# Mutating a nanobody against a Sphingomonadales 2OG-Fe(II) oxygenase

The target is a 2OG-Fe(II) oxygenase from Sphingomonadales.

Target sequence: MAVPQLTPHVPTPDDKDNPDRARLRRIGRQVRERLAANPAVYKVQVEKAELYALGGFLTPDECQRLIALTDAVARPSSAFDADYSSGYRTSYSGDPDPTDPFVRRIQRRIDDLLGIDPSFGETIQGQRYLPGQQFQAHTDWFPANTPYWPQEKNRGGQRSYTTMVFLNAVEQGGETDFPRLGITFTPMPGVLLIWNNADEQGRPNPWTIHAGTPVIKGVKHIVTKWYRARRWH

Starting nanobody, numbered sequentially along the chain: EVQLVESGGGLVQPGRSLTLSCAASGFLVGISDMGWYRQAPGKQRELVAAILNNKPHYADSVKGRFTISRDNAKNSIYLQMNSLRPEDTALYYCARIYTLPGGILFRVWGQGTQVTVSS

This is the structural model for those sequences.
């Protein structure tokens, strides 16, 4: 049967102006081998994308601390697209202080899990979704034909891996949905999701298109951490 | 690779019956949590019936009318739908359900099969 179709407004990632295919392949191979050797990591059984889940990655206390850090600085979210007023992304963002010793321990834990050089990692970002808020379908790959790509190309290139931790349960809605894969994740506190934004050839993987579905009841908190093809600065 | 293929939908009159089938590949149905969900136009996808830890569960709206079952030799699950009502009109999805302590973590969906109940 046919793969679910993207909506007309969802950008499809392209491989234009990507000098780092070989680096992305190497990172992909290294992380794939490391995660396969870790019995606590569950590999989702799909062929089109490398998608993993790990339960109990954060304790309930650690989740609550990250929620508090996010809430203390939360502001309406923005992305390189003008998302908030258009309804594309209607969350609040609040980035925990990356120099906080607790935040550094969490970042190091993710780095060690994936086996990626910490200097390739962006700092943790926090997001909060109130009822009615969402993030429409997208990939984490940067489109080359945007005004921000030249800067991001020089700041470490494309995003190799995405990690996302659910910090709390949501009564209704607020899923992380991968429509092309036919997979929907329910928020569960302390669960880490991991996916490779590139395919085995180092090209953007459109099967990793995903959305934060609208929160219907409750509040959703997550943190994300992205890794680049090169050093992030 | 996990694949789920639903069949058996169609147009039927109220009060009639249909049996939906879901053929699975890439995993064993007999040791997996499985479910049927449905989505009516403009509504959220909702649980209809599931087999969780080898026990059947049903939404209140279908108890006594619908039966979930499985056939391990055919690696399939079924939904027997009796006494159909117009309110049962929806796209019906088979799902593989993955759980952790604390609840359902994710679902893998089939493509769905349409059931339309109208006079």
């Amino acid at each position: 049967m046919a793969v679910p179709q993207l909506t007309p407004h969802v950008p499809t990632p392209d491989d234009k102006d990507n000098p780092d295919r070989a680096r992305l392949r190497r990172i992909g191979r290294q992380v794939r081998e490391r995660l396969a050797a870790n019995p606590a990591v569950y590999k989702v059984q799909v062929e089109k994308a490398e998608l993993y889940a790990l339960g109990g990655f954060l304790t309930p206390d650690e989740c609550q601390r990250l929620i508090a850090l996010t809430d203390a600085v939360a502001r309406p979210s923005s992305a390189f697209d003008a998302d908030y007023s258009s309804g594309y992304r209607t969350s609040y963002s609040g980035d925990p202080d990356p120099t906080d010793p607790f935040v550094r321990r969490i970042q190091r834990r993710i780095d060690d899990l994936l086996g990626i050089d910490p200097s390739f990692g962006e700092t943790i970002q926090g997001q909060r979704y109130l009822p009615g808020q969402q993030f429409q379908a997208h990939t984490d790959w940067f489109p080359a034909n945007t005004p921000y790509w030249p800067q991001e190309k020089n700041r470490g290139g494309q995003r190799s891996y995405t990690t996302m931790v659910f910090l709390n349960a949501v009564e209704q809605g607020g899923e992380t949905d991968f429509p092309r894969l036919g997979i929907t994740f329910t928020p569960m506190p302390g669960v880490l999701l991991i996916w490779n934004n590139a395919d085995e050839q180092g090209r953007p993987n459109p099967w990793t298109i995903h959305a934060g579905t609208p929160v219907i009841k409750g509040v959703k908190h997550i943190v994300t951490k992205w890794y680049r093809a090169r050093r992030w600065h | 690779e996990v694949q789920l293929v639903e069949s058996g939908g169609g147009l039927v009159q109220p009060g009639r019956s249909l049996t939906l089938s879901c053929a699975a590949s890439g995993f064993l149905v007999g040791i997996s949590d499985m479910g049927w969900y449905r989505q009516a136009p403009g509504k959220q996808r909702e649980l209809v019936a599931a087999i969780l830890n080898n026990k059947p569960h049903y939404a209140d709206s279908v108890k006594g009318r619908f039966t979930i079952s499985r056939d391990n030799a055919k690696n399939s699950i079924y939904l027997q739908m009796n006494s159909l009502r117009p309110e049962d009109t929806a796209l019906y999805y088979c799902a593989r359900i993955y759980t952790l302590p604390g609840g359902i973590l994710f679902r893998v969906w089939g493509q769905g099969t349409q059931v339309t109940v109208s006079s």

Nothing here has been measured: every structure and every effect on binding is a model's prediction.

## Design 1: G102R + L105P

The starting nanobody is the first reference. In its CDR3, G102 grazes target M188, while L105 rests against target F185 and V191 and shares a backbone hydrogen bond with target T186. Introduce G102R + L105P and what you get is a large decline in predicted binding.

The model no longer places the nanobody with confidence. Proline restricts the backbone and lacks an amide hydrogen, so it may disturb the pairing with T186, but this design cannot separate the two mutations.

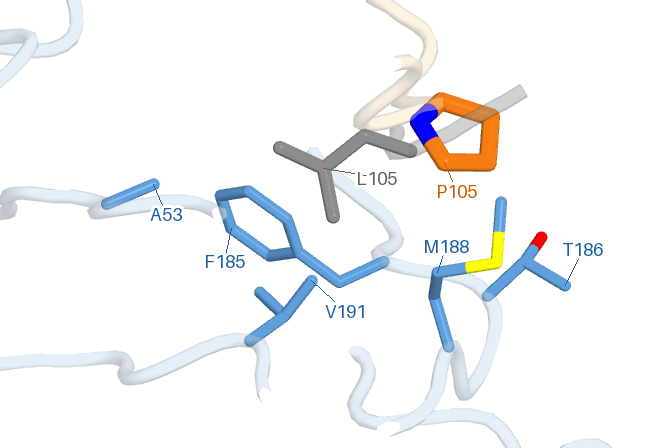
L105P near target A53, F185, T186, M188 and V191, with the old side chain gray, the new one orange and target residues blue. Only one of the repeated predictions is pictured each time, with dashes for its possible hydrogen bonds; a bond that most other predictions lack is treated as absent in the text.

## Design 2: G102R

Here only G102, at the edge of target M188, is replaced. The model's output for G102R is impaired binding.

The arginine merely brushes target M188 and P189, and binder L105 loses its contact with target F185. In this pose, the larger residue seems to unsettle the loop while adding little. The decline is smaller than in design 1, suggesting that L105P does further harm there.

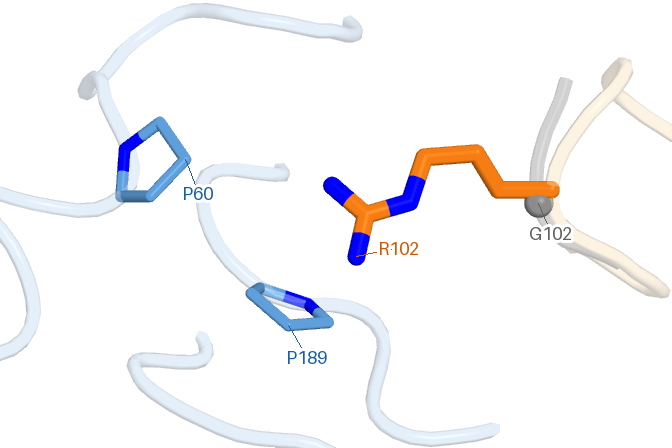
G102R with target P60 and P189.

## Design 3: R107K

CDR3 residue R107 pairs its backbone with that of target T184 and hydrogen-bonds to target T186. The predicted effect of R107K on binding is strongly favorable, and this design becomes the reference.

Lysine keeps the backbone pairing but gives up the bond to T186, and the pose shifts. Binder L100 moves from target M188 to Y42, and binder I104 settles against target A53 and L54. Meanwhile, binder Y98 leaves target Y42 and binder L105 leaves target F185. Since the positive charge is conserved, the gain plausibly comes from this reseating of the loop's hydrophobic side chains.

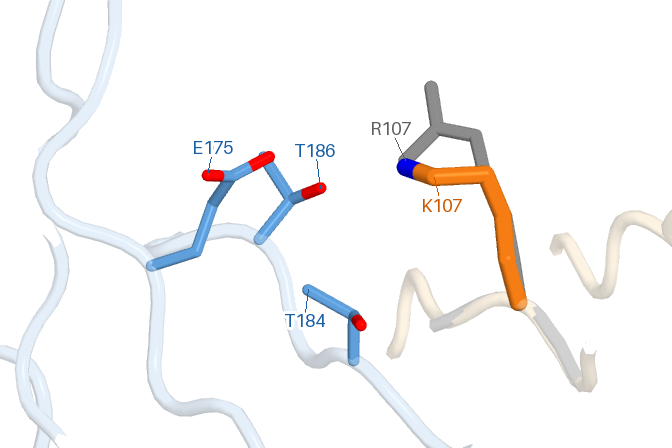
R107K with target E175, T184 and T186.

## Design 4: I31T

I31, in CDR1, has no lasting contact with the target. Introduce I31T and predicted binding falls sharply.

Threonine makes no steady contact either, yet the nanobody moves. Binder L100 returns from target Y42 to M188, and I104 loses target A53 and L54, although L105 and F106 gain target V191 and V44, respectively. The isoleucine may support the shape of CDR3 in a way that a smaller, polar residue cannot.

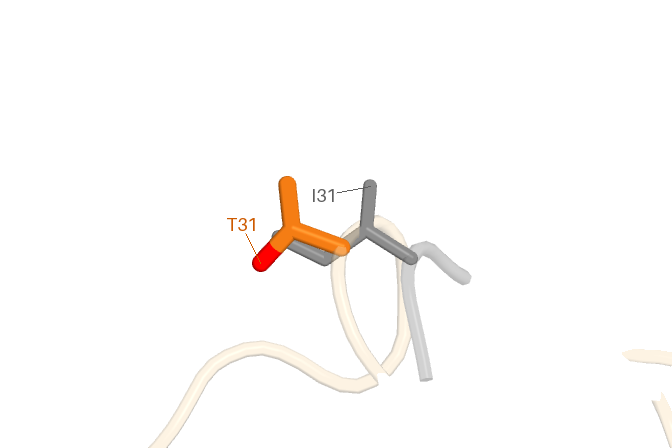
I31T, with no target residue near enough to draw.

## Design 5: L100A

In the reference, CDR3 residue L100 lies against target Y42. The model's output for L100A is severely impaired binding.

No reliable placement emerges. Alanine is probably too short to cover the tyrosine ring, leaving the loop without one of its hydrophobic anchors.

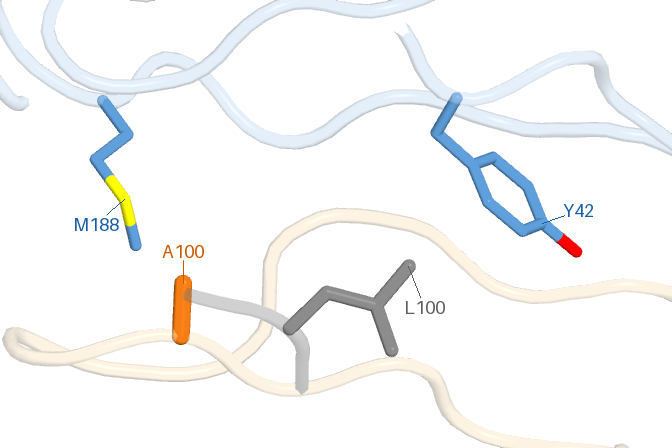
L100A with target Y42 and M188.

## Design 6: L100A + L105P

Binder L100 contacts target Y42, while L105 leans on target T186 and pairs with its backbone. The computed effect of L100A + L105P on binding is strongly detrimental.

The binding geometry is again uncertain. L100A alone is enough for such a loss, so this design says little about the proline except that it offers no rescue.

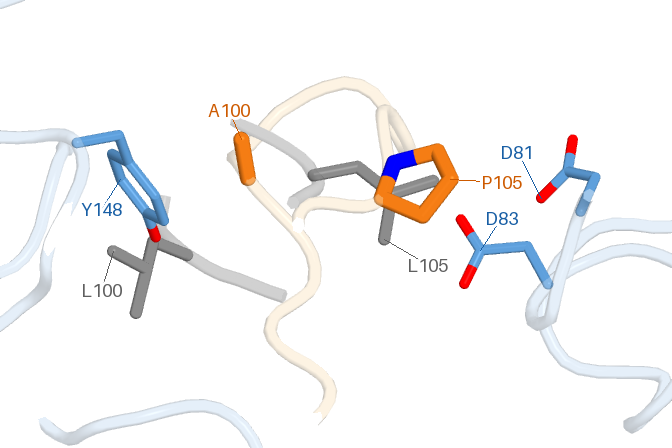
L100A + L105P with target D81, D83 and Y148, the old binder overlaid on the new pose.

## Design 7: F106L

CDR3 residue F106 sits against two aromatic target residues, Y42 and F185. Introduce F106L and what you get is essentially no shift in predicted binding; design 3 remains the reference.

Leucine retains F185 but not Y42, and binder L105 picks up target M188. An aromatic ring thus appears dispensable here if a sizeable hydrophobic side chain still reaches F185.

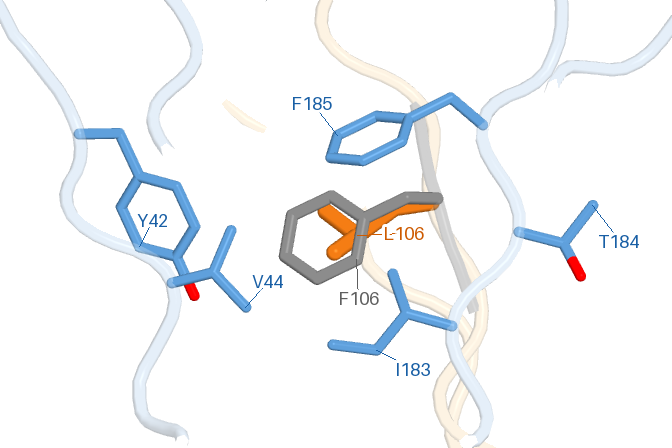
F106L with target Y42, V44, I183, T184 and F185.

## Design 8: L100F + F106L

Binder L100 and F106 both touch target Y42, and F106 also meets target F185. For L100F + F106L, the model reports greatly impaired binding.

Both new residues contact Y42, L106 keeps F185, and binder K107 adds a hydrogen bond to target T186, so the contacts do not explain the loss. Because F106L alone is neutral, suspicion falls on the bulkier F100, by itself or in combination with L106.

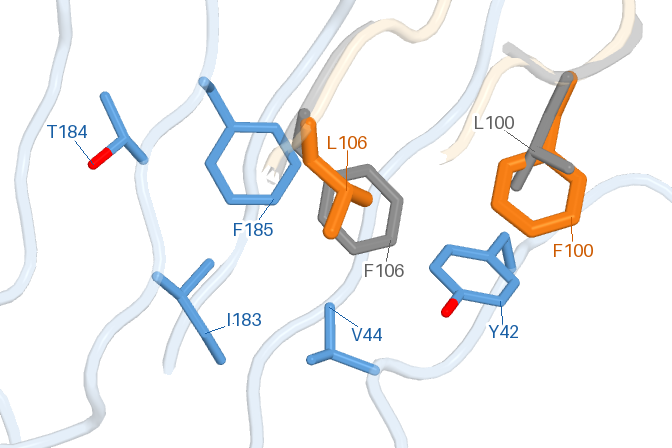
L100F + F106L with target Y42, V44, I183, T184 and F185.

## Design 9: F106Y

This mutation adds a hydroxyl to the binder ring that contacts target Y42 and F185. The effect of F106Y on modelled binding is highly unfavorable.

The nanobody is repositioned: Y106 lies against target Y148 instead, and framework residue Q44 loses target I216. The original hydrophobic site probably has no room, or no hydrogen-bonding partner, for the hydroxyl.

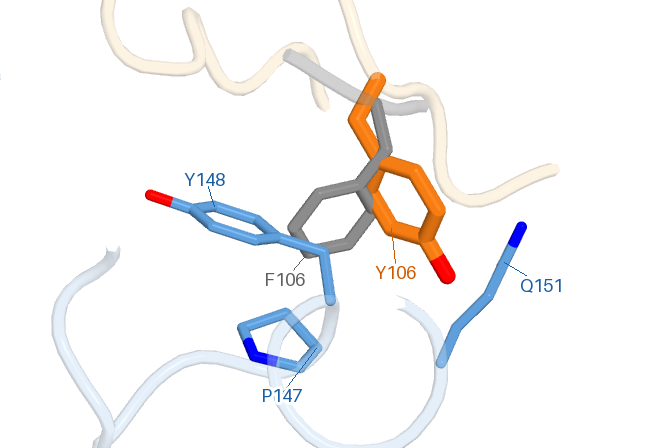
F106Y with target P147, Y148 and Q151, the old binder overlaid on the new pose.

## Design 10: L28A + G30S

Neither L28 nor G30, both in CDR1, touches the target consistently. Introduce L28A + G30S and the result is a steep decline in expected binding.

The new residues also lack stable contacts, but the pose changes. Binder Y98 takes over target Y42, with packing and a hydrogen bond, while L100 moves to target M188 and I104 loses target A53 and L54. The resemblance to design 4 suggests that CDR1 helps position CDR3, though neither mutation can be singled out.

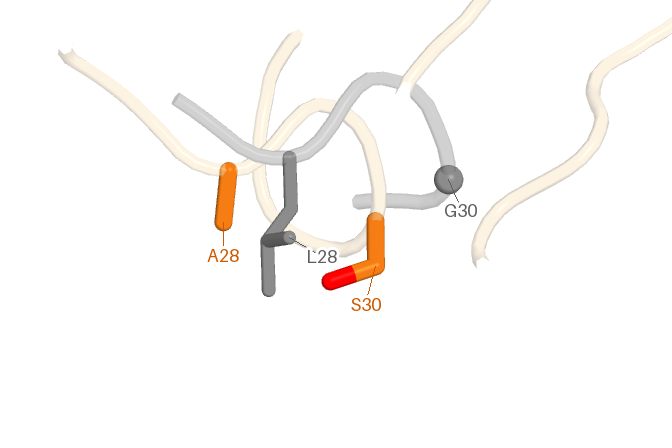
L28A + G30S, with no target residue near enough to draw.

## Design 11: L52K + G102R

L52, in CDR2, makes no persistent target contact, and G102 in the current reference shares a backbone hydrogen bond with target G56. The model's output for L52K + G102R is improved binding, and this design becomes the reference.

R102 keeps that bond, adds another to the G56 backbone, and lies along target G55 and G56. Glycines leave their backbone accessible to a long side chain, which may explain why arginine is accommodated here, unlike in the pose of design 2. K52 gains no steady contact, but either mutation could be responsible for the improvement.

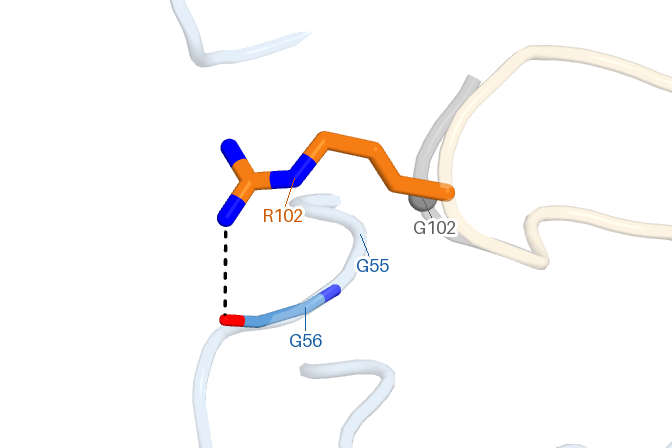
G102R with target G55 and G56.

## Design 12: F106V

In the new reference, binder F106 still bridges target Y42 and F185. The predicted effect of F106V on binding is severely detrimental.

The model cannot settle on a pose. Valine is hydrophobic, like the leucine tolerated earlier, but it is shorter and branches next to the backbone, so it probably cannot reach F185.

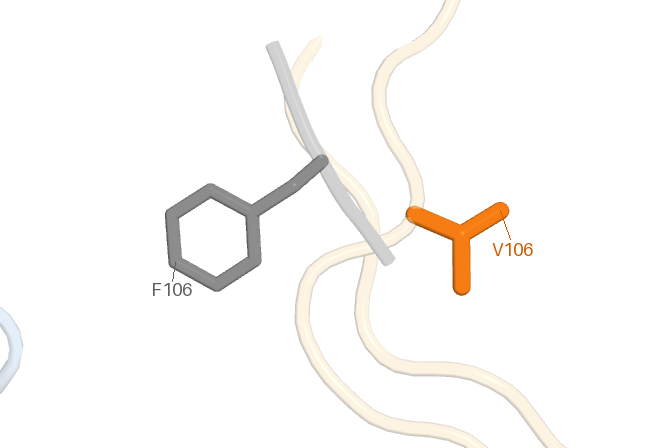
F106V, the old binder overlaid on the new pose, with no target residue near enough to draw.

## Design 13: R102G

Binder R102, which lies along target G55 and G56 and hydrogen-bonds to the latter, reverts to glycine while K52 stays. Introduce R102G and predicted binding is about the same, leaving the reference unchanged.

Glycine retains only the backbone bond with G56, so the arginine's extra contacts seem to count for little. This points to L52K as the likelier source of the gain in design 11, by a route the contacts do not reveal.

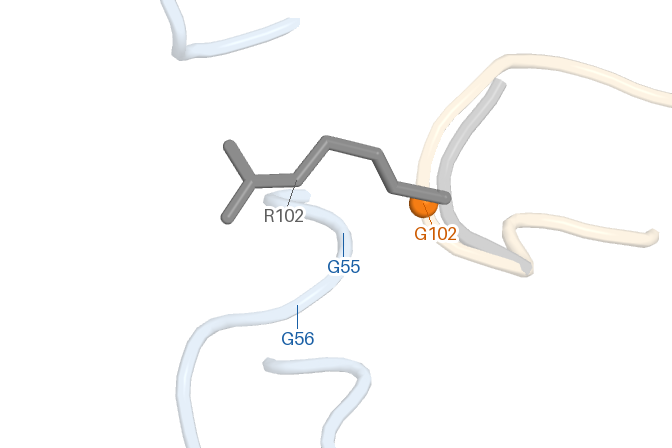
R102G with target G55 and G56.

## Design 14: R102N

The same arginine, beside target G55 and G56, now becomes a shorter, uncharged asparagine. The model's output for R102N is essentially unaltered binding, and the mutation is not carried forward.

N102 touches G55 and preserves the backbone bond with G56. Glycine, arginine and asparagine all make this bond, suggesting that in this pose the main chain matters more than the side chain.

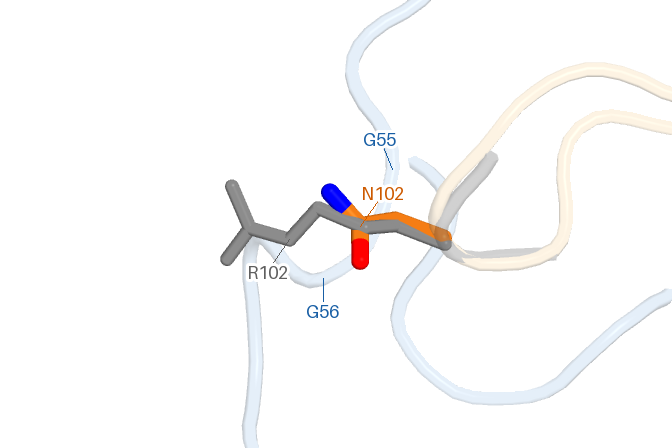
R102N with target G55 and G56.

## Design 15: F106T

Threonine replaces the binder phenylalanine that rests on target Y42 and F185. The computed effect of F106T on binding is strongly detrimental.

T106 contacts target I183 instead, and the pose shifts. Binder I104 gains target F185 and V191, V108 gains target I183, and R102 loses its backbone pairing with target G56. Threonine has much the same shape as valine, so insufficient reach is a likely shared cause, perhaps compounded by polarity.

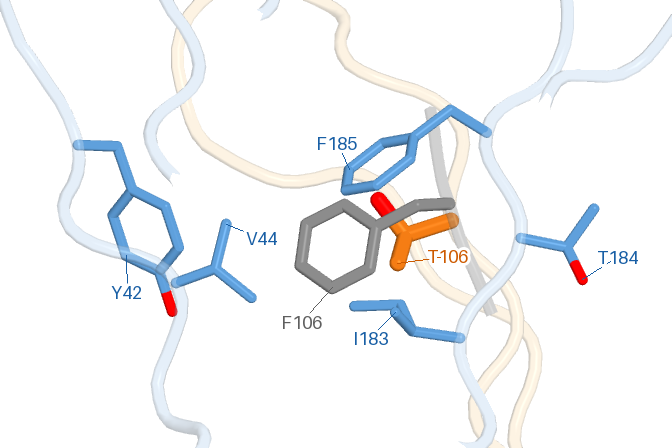
F106T with target Y42, V44, I183, T184 and F185.

## What this target wants from a binder

The best design overall is design 11, which carries L52K + G102R + R107K and is predicted to bind far better than the starting nanobody.

Final sequence: EVQLVESGGGLVQPGRSLTLSCAASGFLVGISDMGWYRQAPGKQRELVAAIKNNKPHYADSVKGRFTISRDNAKNSIYLQMNSLRPEDTALYYCARIYTLPRGILFKVWGQGTQVTVSS

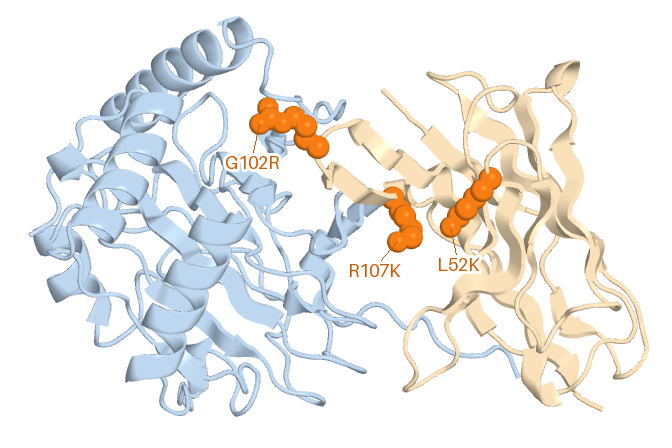
The final complex, with the target pale blue, the binder pale orange and the side chains that differ from the start as orange spheres.

The predictions favor a binder that pairs its backbone with the target's: L105 with target T186, K107 with target T184, framework W109 with target G182, and position 102 with target G56. Framework E1 and Q44 add contacts at target V46 and E47 and at target P214 and I216, respectively, though neither is varied here.

Hydrophobic CDR3 side chains appear to secure this arrangement. The model prefers leucine at 100, against target Y42, and phenylalanine or leucine at 106, against target F185. The better poses also seat I104 on target A53 and L54. Lysine is favored over arginine at 107 and, by inference, over leucine at 52. With both lysines present, position 102 accepts glycine, asparagine or arginine.

The predictions disfavor alanine at 100 and valine, threonine or tyrosine at 106. Phenylalanine at 100 and proline at 105, each tried only in combination, also look best avoided. Finally, they favor keeping CDR1 residues L28, G30 and I31, which seem to shape the interface without steadily touching the target.